The target is chemotaxis protein CheW from Legionella.

Target sequence: MTEPSKLKILLCRLSHVDVCIELQYVIKAFLIPLFKIIPNSPPYLAGLINWGGHSIPLVDWAFCMGSTREEPYSPDTPVLLCTDGKQFAGVIVDKILGLIEVEKTQLQLNDAFREEKAPFAAAVTIDANISLLIDIHQLLKIQLTESKIPALNNR

Starting minibinder: SNIYAFLQQLAQKIKEAIAKGKMSKESAEGYLKVFISQRDKYSDSFTEEQNKELDEQIEEIKKLIEEL

Here is the predicted structure of the unmutated complex.
Amino acid sequence: MTEPSKLKILLCRLSHVDVCIELQYVIKAFLIPLFKIIPNSPPYLAGLINWGGHSIPLVDWAFCMGSTREEPYSPDTPVLLCTDGKQFAGVIVDKILGLIEVEKTQLQLNDAFREEKAPFAAAVTIDANISLLIDIHQLLKIQLTESKIPALNNR
Amino acid sequence: SNIYAFLQQLAQKIKEAIAKGKMSKESAEGYLKVFISQRDKYSDSFTEEQNKELDEQIEEIKKLIEEL
Repeated sequence: MTEPSKLKILLCRLSHVDVCIELQYVIKAFLIPLFKIIPNSPPYLAGLINWGGHSIPLVDWAFCMGSTREEPYSPDTPVLLCTDGKQFAGVIVDKILGLIEVEKTQLQLNDAFREEKAPFAAAVTIDANISLLIDIHQLLKIQLTESKIPALNNR
Repeated sequence: SNIYAFLQQLAQKIKEAIAKGKMSKESAEGYLKVFISQRDKYSDSFTEEQNKELDEQIEEIKKLIEEL
């Protein structure tokens, strides 16, 4: 048996619910930096940040879930720098809860979910709590296809 | 639709967590808000029968939350 059956996932809190993301899509976590607000952008797009000389969208996943932000961003607000290998986004969460390993079968990943514009890949149970697994591919796809951010278009 | 499968999965987990006493009222309201938001956003992707079932799930979960 040579294929790993476990995945590392990062647990977070967002808008009174637990969410998670597979660690392979997370480059690093940092505190929210100063960012440039884009006029008339969708609510989920907080703005742009400069990372390594590149403009990266800063996305508030709470608004993608249809929630509202009850607490303003603070200097302690965490951001996850996420990637699918081609594109990058900073994902705002309310709190980082920890890193765990889970069996792939616990995630109940459905390949068919990847063909829709759904923000979540699955609803999973972790330590008797519900966690909503973020679909990083859909998050990044939305930023590329529905946004007209000039820095991302390289023109 | 596959978003319909996600919503059924979420509804099942909310109800199970409430039944086990593992979910606060505030968390249950948060997950229900996500459920409703996604149902509303994708309602055109569902059949009339699917939308009726989702509405029933919402009402059932609301009643369970009122007991918390």

Every structure and outcome here is a computed prediction, and none rests on a binding measurement.

Trial 1 makes the binder edits S1E and A5M, and the predicted effect is negative. S1 only grazes target E116, while E1 hydrogen-bonds to it through the backbone. Position 5 has no lasting contact either way. Placing one acid beside another may be unfavorable, but neither edit is tested alone. Both are dropped.

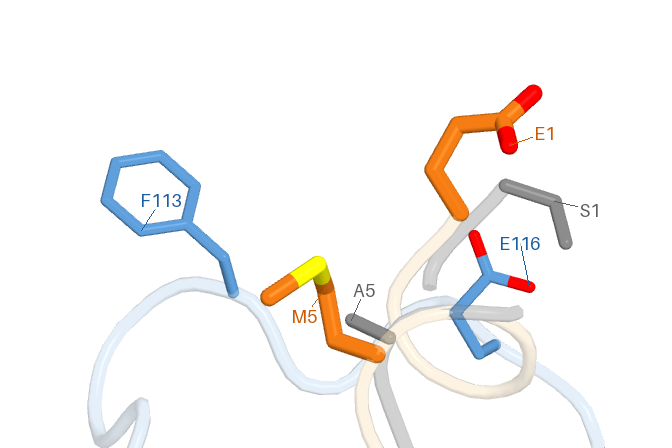
Edits S1E and A5M with target F113 and E116, showing old side chains in gray, new ones in orange and target residues in blue. Here and below, any dashes link polar atoms that lie close in one sampled model; only those that persist from model to model count as bonds in the text.

Trial 2 combines N2H, Q9R and S37V, and ranks about level with the parent. H2 keeps the backbone hydrogen bond to target E116 but stops packing against A112 and E116. R9 gives up the glutamine's hydrogen bonds to target Q108 and A123, while V37 sits more firmly against target G66. Losses and gains may cancel, and the parent stays.

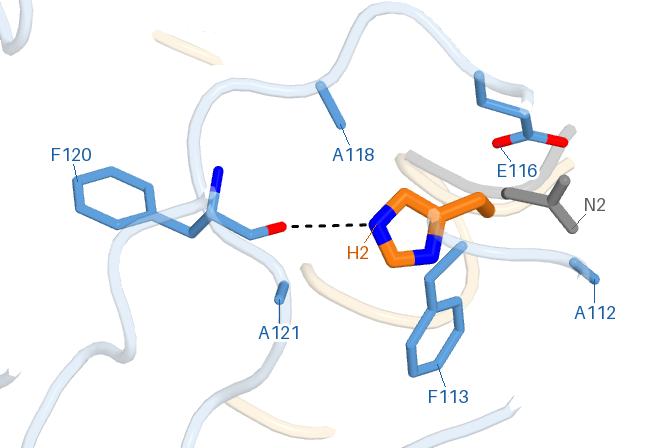
Edit N2H with target A112, F113 and E116.

In trial 3, A5L, K13R and Y42E give a far poorer predicted binder. Position 5 remains out of contact, and R13 keeps the hydrogen bond to target T125, though it loses V124. The clearest change is in the binder's second helix: Y42 lies against target K117 and hydrogen-bonds to its backbone, whereas E42 holds no contact. The edits are discarded.

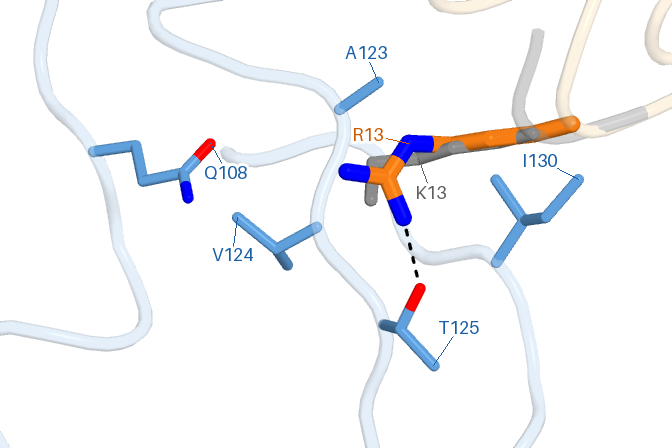
Edit K13R with target A123, V124, T125 and I130.

Trial 4 pairs K13L with Y42D and is much less likely to bind, by the model. The variant has no reliable predicted placement, so its contacts cannot be read. A second large drop with an acid replacing Y42 casts suspicion on that position, and the parent is retained.

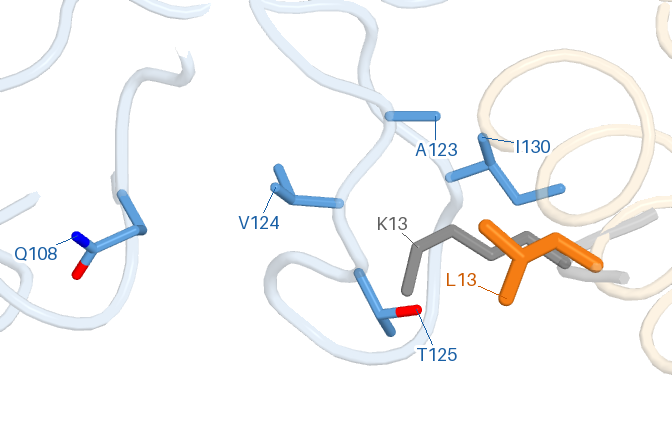
Edit K13L with target Q108, A123, V124, T125 and I130.

Trial 5 introduces Q12K, K13L and K41A, which together are predicted to be advantageous. L13, in the binder's first helix, loses the lysine's hydrogen bond to target T125 but still covers A123, V124 and I130. Leucine plausibly suits this nonpolar strand surface because it brings no charge to bury. Positions 12 and 41 make no lasting contact before or after, though they may contribute indirectly. This result points further toward Y42D as the problem in trial 4. All three edits enter the parent.

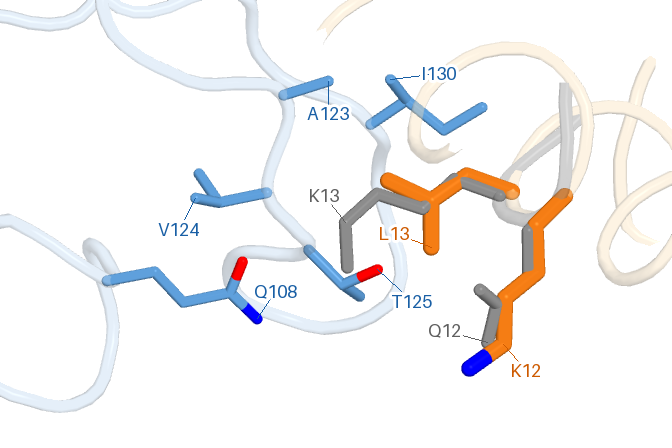
Edits K13L and Q12K with target A123, V124, T125 and I130.

Trial 6 tests S37T alone, and the predicted effect is positive. Serine only brushes target M65 and G66, while threonine packs against both, probably helped by its extra methyl group. Nearby, binder A41 gains contact with target A151, Y42 reaches P150, and Q38 shifts from F120 to P119. The small addition seems to seat this end of the second helix better, and it is carried forward.

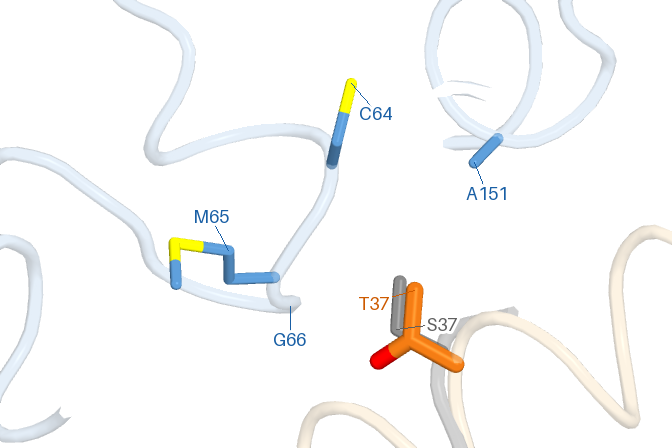
Edit S37T with target C64, M65, G66 and A151.

With F6L, trial 7 ranks lower. The phenylalanine spans a hydrophobic patch formed by target F120, A122, A123 and L132, but leucine reaches only F120 and A122. Binder Q9 and Y42 also lose some packing, and a new hydrogen bond from binder S27 to target H16 does not compensate. The patch appears to need the broad ring, so F6 stays.

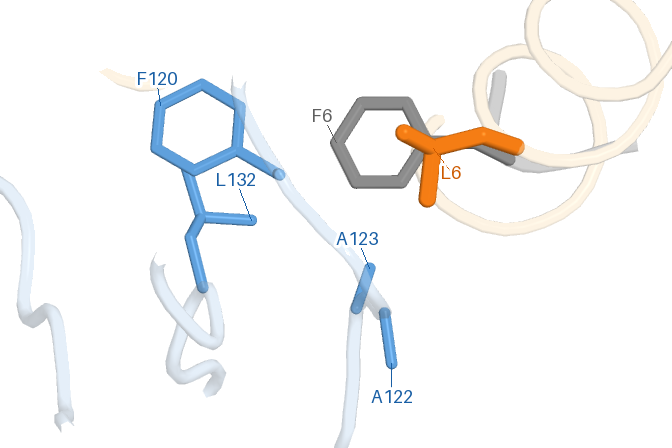
Edit F6L with target F120, A122, A123 and L132.

Trial 8, E26G, is predicted to be tolerated, ranking about the same as the parent. Glycine removes the glutamate's hydrogen bond to target H16, suggesting that this bond adds little. With no gain, the edit is not kept.

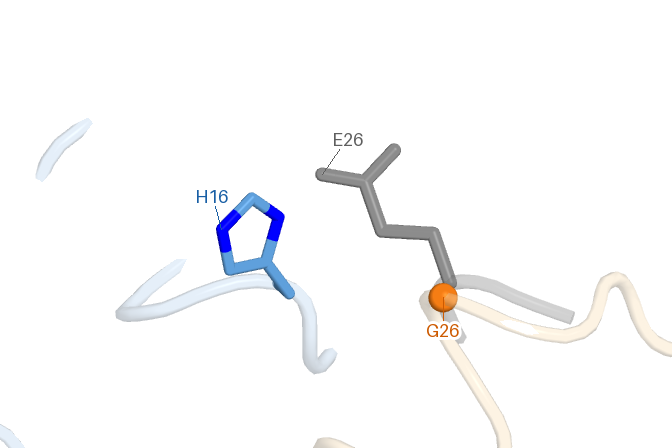
Edit E26G with target H16.

Trial 9 brings together S1D, F6M and Y42F, and the predicted effect is strongly negative. D1 replaces a hydrogen bond to target E116 with a nearby like charge. M6 keeps target A122 and A123 but loses F120 and L132. F42 still packs along target K117 to P119, but it loses P150 and has no hydroxyl to bond to the K117 backbone. Any of these could matter, and none is adopted.

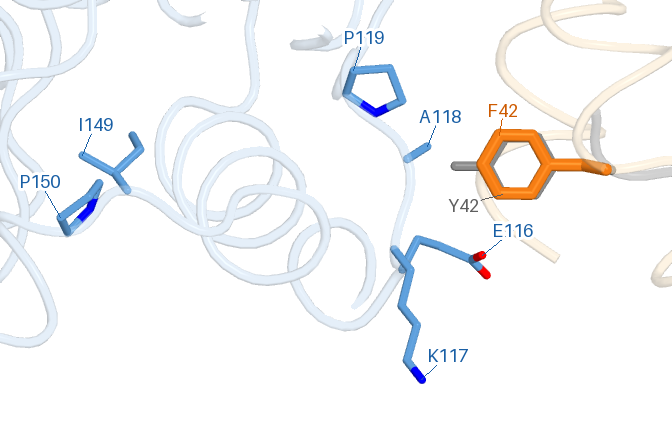
Edit Y42F with target K117, A118, P119 and P150.

In trial 10, I3T, G30V and Y42W rank far below the parent, which stands. In the parent, I3 rests against target E116, G30 lies close to V17, and Y42 contacts K117, P119 and P150. The variant cannot be placed with confidence, so contacts do not explain the drop. Tryptophan may be too bulky for the tyrosine's site, but the other edits could share the blame.

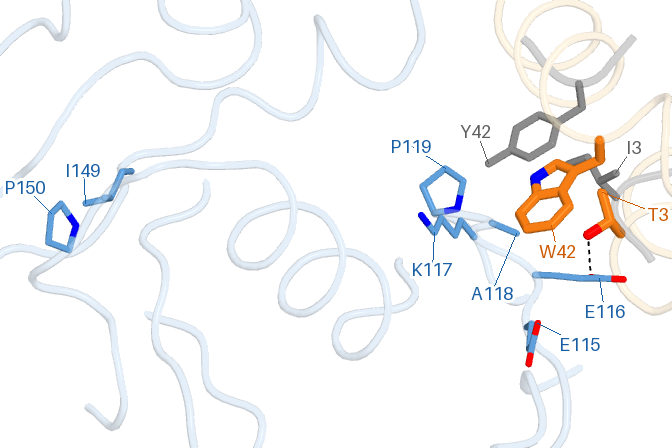
Edits Y42W and I3T with target E116, K117, P119 and P150.

Trial 11 makes Q38R and Y42Q, yielding a poorer predicted binder. R38 stays against target P119 but loses the glutamine's hydrogen bond to the C64 backbone. Q42 only skims target K117 and leaves both prolines. Two backbone hydrogen bonds thus disappear along with the ring packing, a likely reason for the decline. The parent is unchanged.

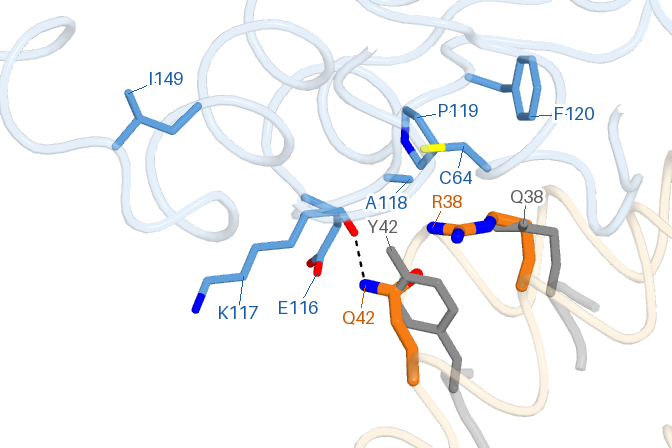
Edits Y42Q and Q38R with target C64, K117 and P119.

The edits of trial 12, S1H, I3L and E26Y, are predicted to be damaging as a set. Positions 1 and 3 still hydrogen-bond to target E116, but L3 lacks the isoleucine's packing there. Y26 keeps the bond to target H16 and adds packing, while binder A41 and Y42 lose target A151 and P150. The extra contact at H16 seems not to offset these losses, and the set is dropped.

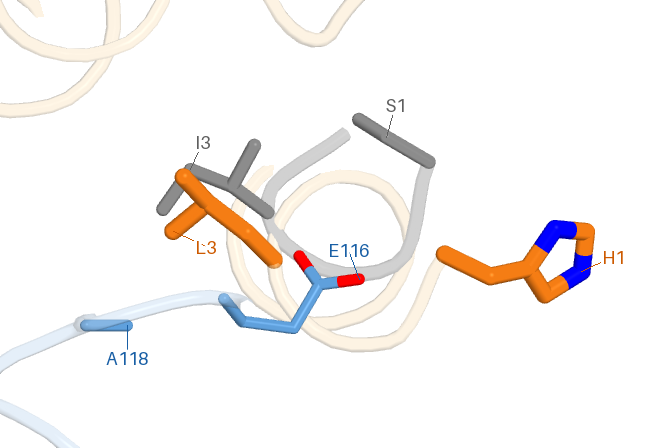
Edits I3L and S1H with target E116 and A118.

Trial 13, with A5M, E26H and V34L, is far less likely to bind, by the model. Locally, contacts grow: M5 grazes target L109, H26 adds packing against H16, and L34 reaches F120 as well as the valine's partners, M65 and L132. However, binder F6 trades target L132 for F113, and binder Q9 and L10 lose their packing against A123. The larger residue at 34 may crowd the hydrophobic patch and displace the first helix, though it is not tested alone. The parent stays.

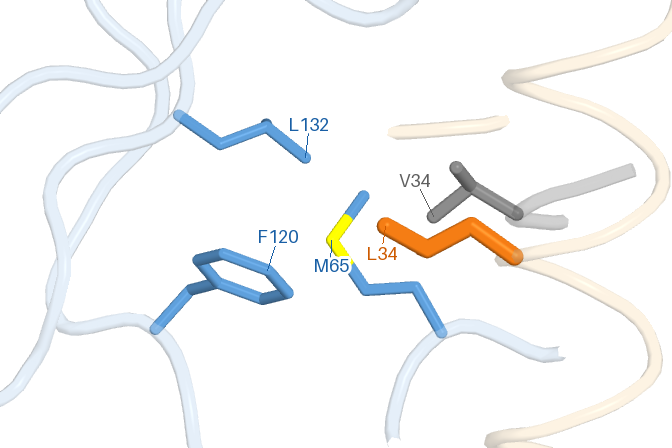
Edit V34L with target M65, F120 and L132.

Trial 14 applies Y31R and Y42L, and ranks much lower. No dependable complex is predicted. In the parent, Y31 covers target V17, I130 and L132 and hydrogen-bonds to the backbones of D18 and I130. Arginine seems a poor match for those nonpolar side chains, and leucine cannot supply Y42's hydrogen bond, but the two effects cannot be separated. Both tyrosines are retained.

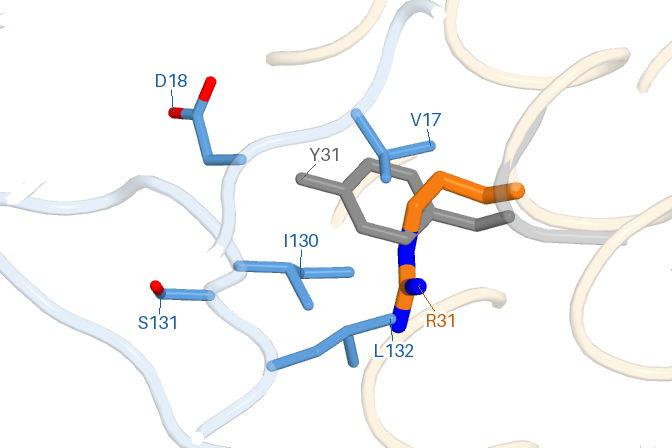
Edit Y31R, laid onto the parent's pose, with target V17, D18, I130 and L132.

In trial 15, K22R and G30A give a better predicted binder. K22, in the loop between the binder's helices, has no lasting contact, whereas R22 reaches target A128. G30 only grazes target V17, while A30 packs against H16. Alanine also generally favors a helix more than glycine does. Either edit could account for the gain, and both join the parent.

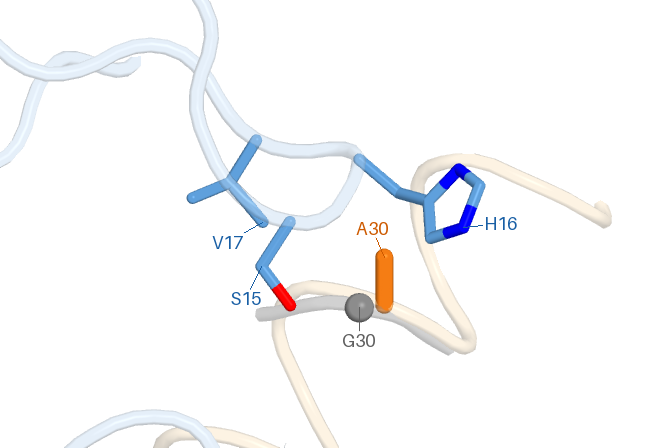
Edit G30A with target S15, H16 and V17.

Trial 16 tests Y42R alone, and the predicted effect is negative. Arginine preserves the hydrogen bond to the backbone of target K117 and lies against that residue, but loses P119 and P150. The bond by itself therefore seems insufficient without the ring against the prolines. Y42 stays.

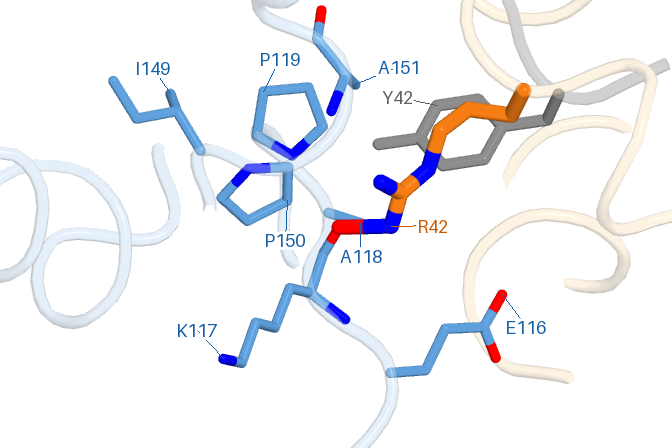
Edit Y42R with target K117, P119 and P150.

The best design overall comes from trial 15 and carries Q12K, K13L, K22R, G30A, S37T and K41A. It ranks far above the start, and its interface is predicted with confidence.

Final sequence: SNIYAFLQQLAKLIKEAIAKGRMSKESAEAYLKVFITQRDAYSDSFTEEQNKELDEQIEEIKKLIEEL

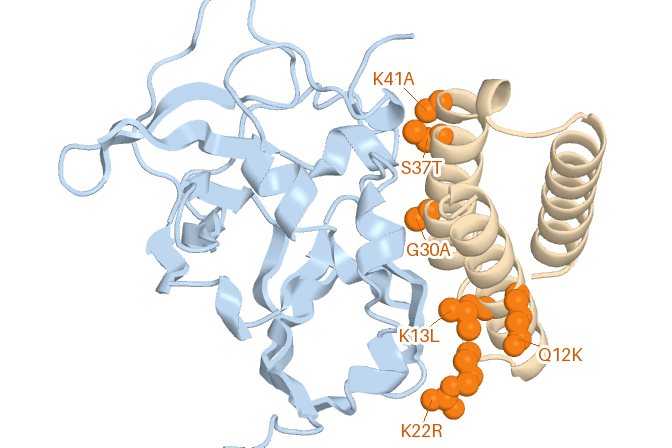
The final complex, with the target in pale blue, the binder in pale orange and side chains that differ from the start as orange spheres.

The predictions favor a binder that covers CheW's nonpolar strand surface and hydrogen-bonds to the backbone around it. Three aromatic binder residues appear central: F6 across target F120, A122, A123 and L132; Y31 against V17 and I130; and Y42 between K117 and the prolines P119 and P150. Every variant lacking Y42 ranks lower, consistent with a need for both ring and hydroxyl, although only arginine is tested there alone.

Around these, the favored binder residues are leucine at 13 over target A123, V124 and I130, and compact side chains along the second helix: A30 at H16, V34 at M65 and L132, T37 at M65 and G66, and A41 at P150 and A151. Among the improvements, only T37 is isolated. Binder R22 reaches target A128, Q38 bonds to the C64 backbone, and N2 and I3 hold E116, while the bond from binder E26 looks dispensable.

The predictions argue against shrinking binder F6 or replacing Y42. On the weaker evidence of combined edits, they also disfavor replacing Y31, enlarging V34 and putting an acid at binder position 1 beside target E116.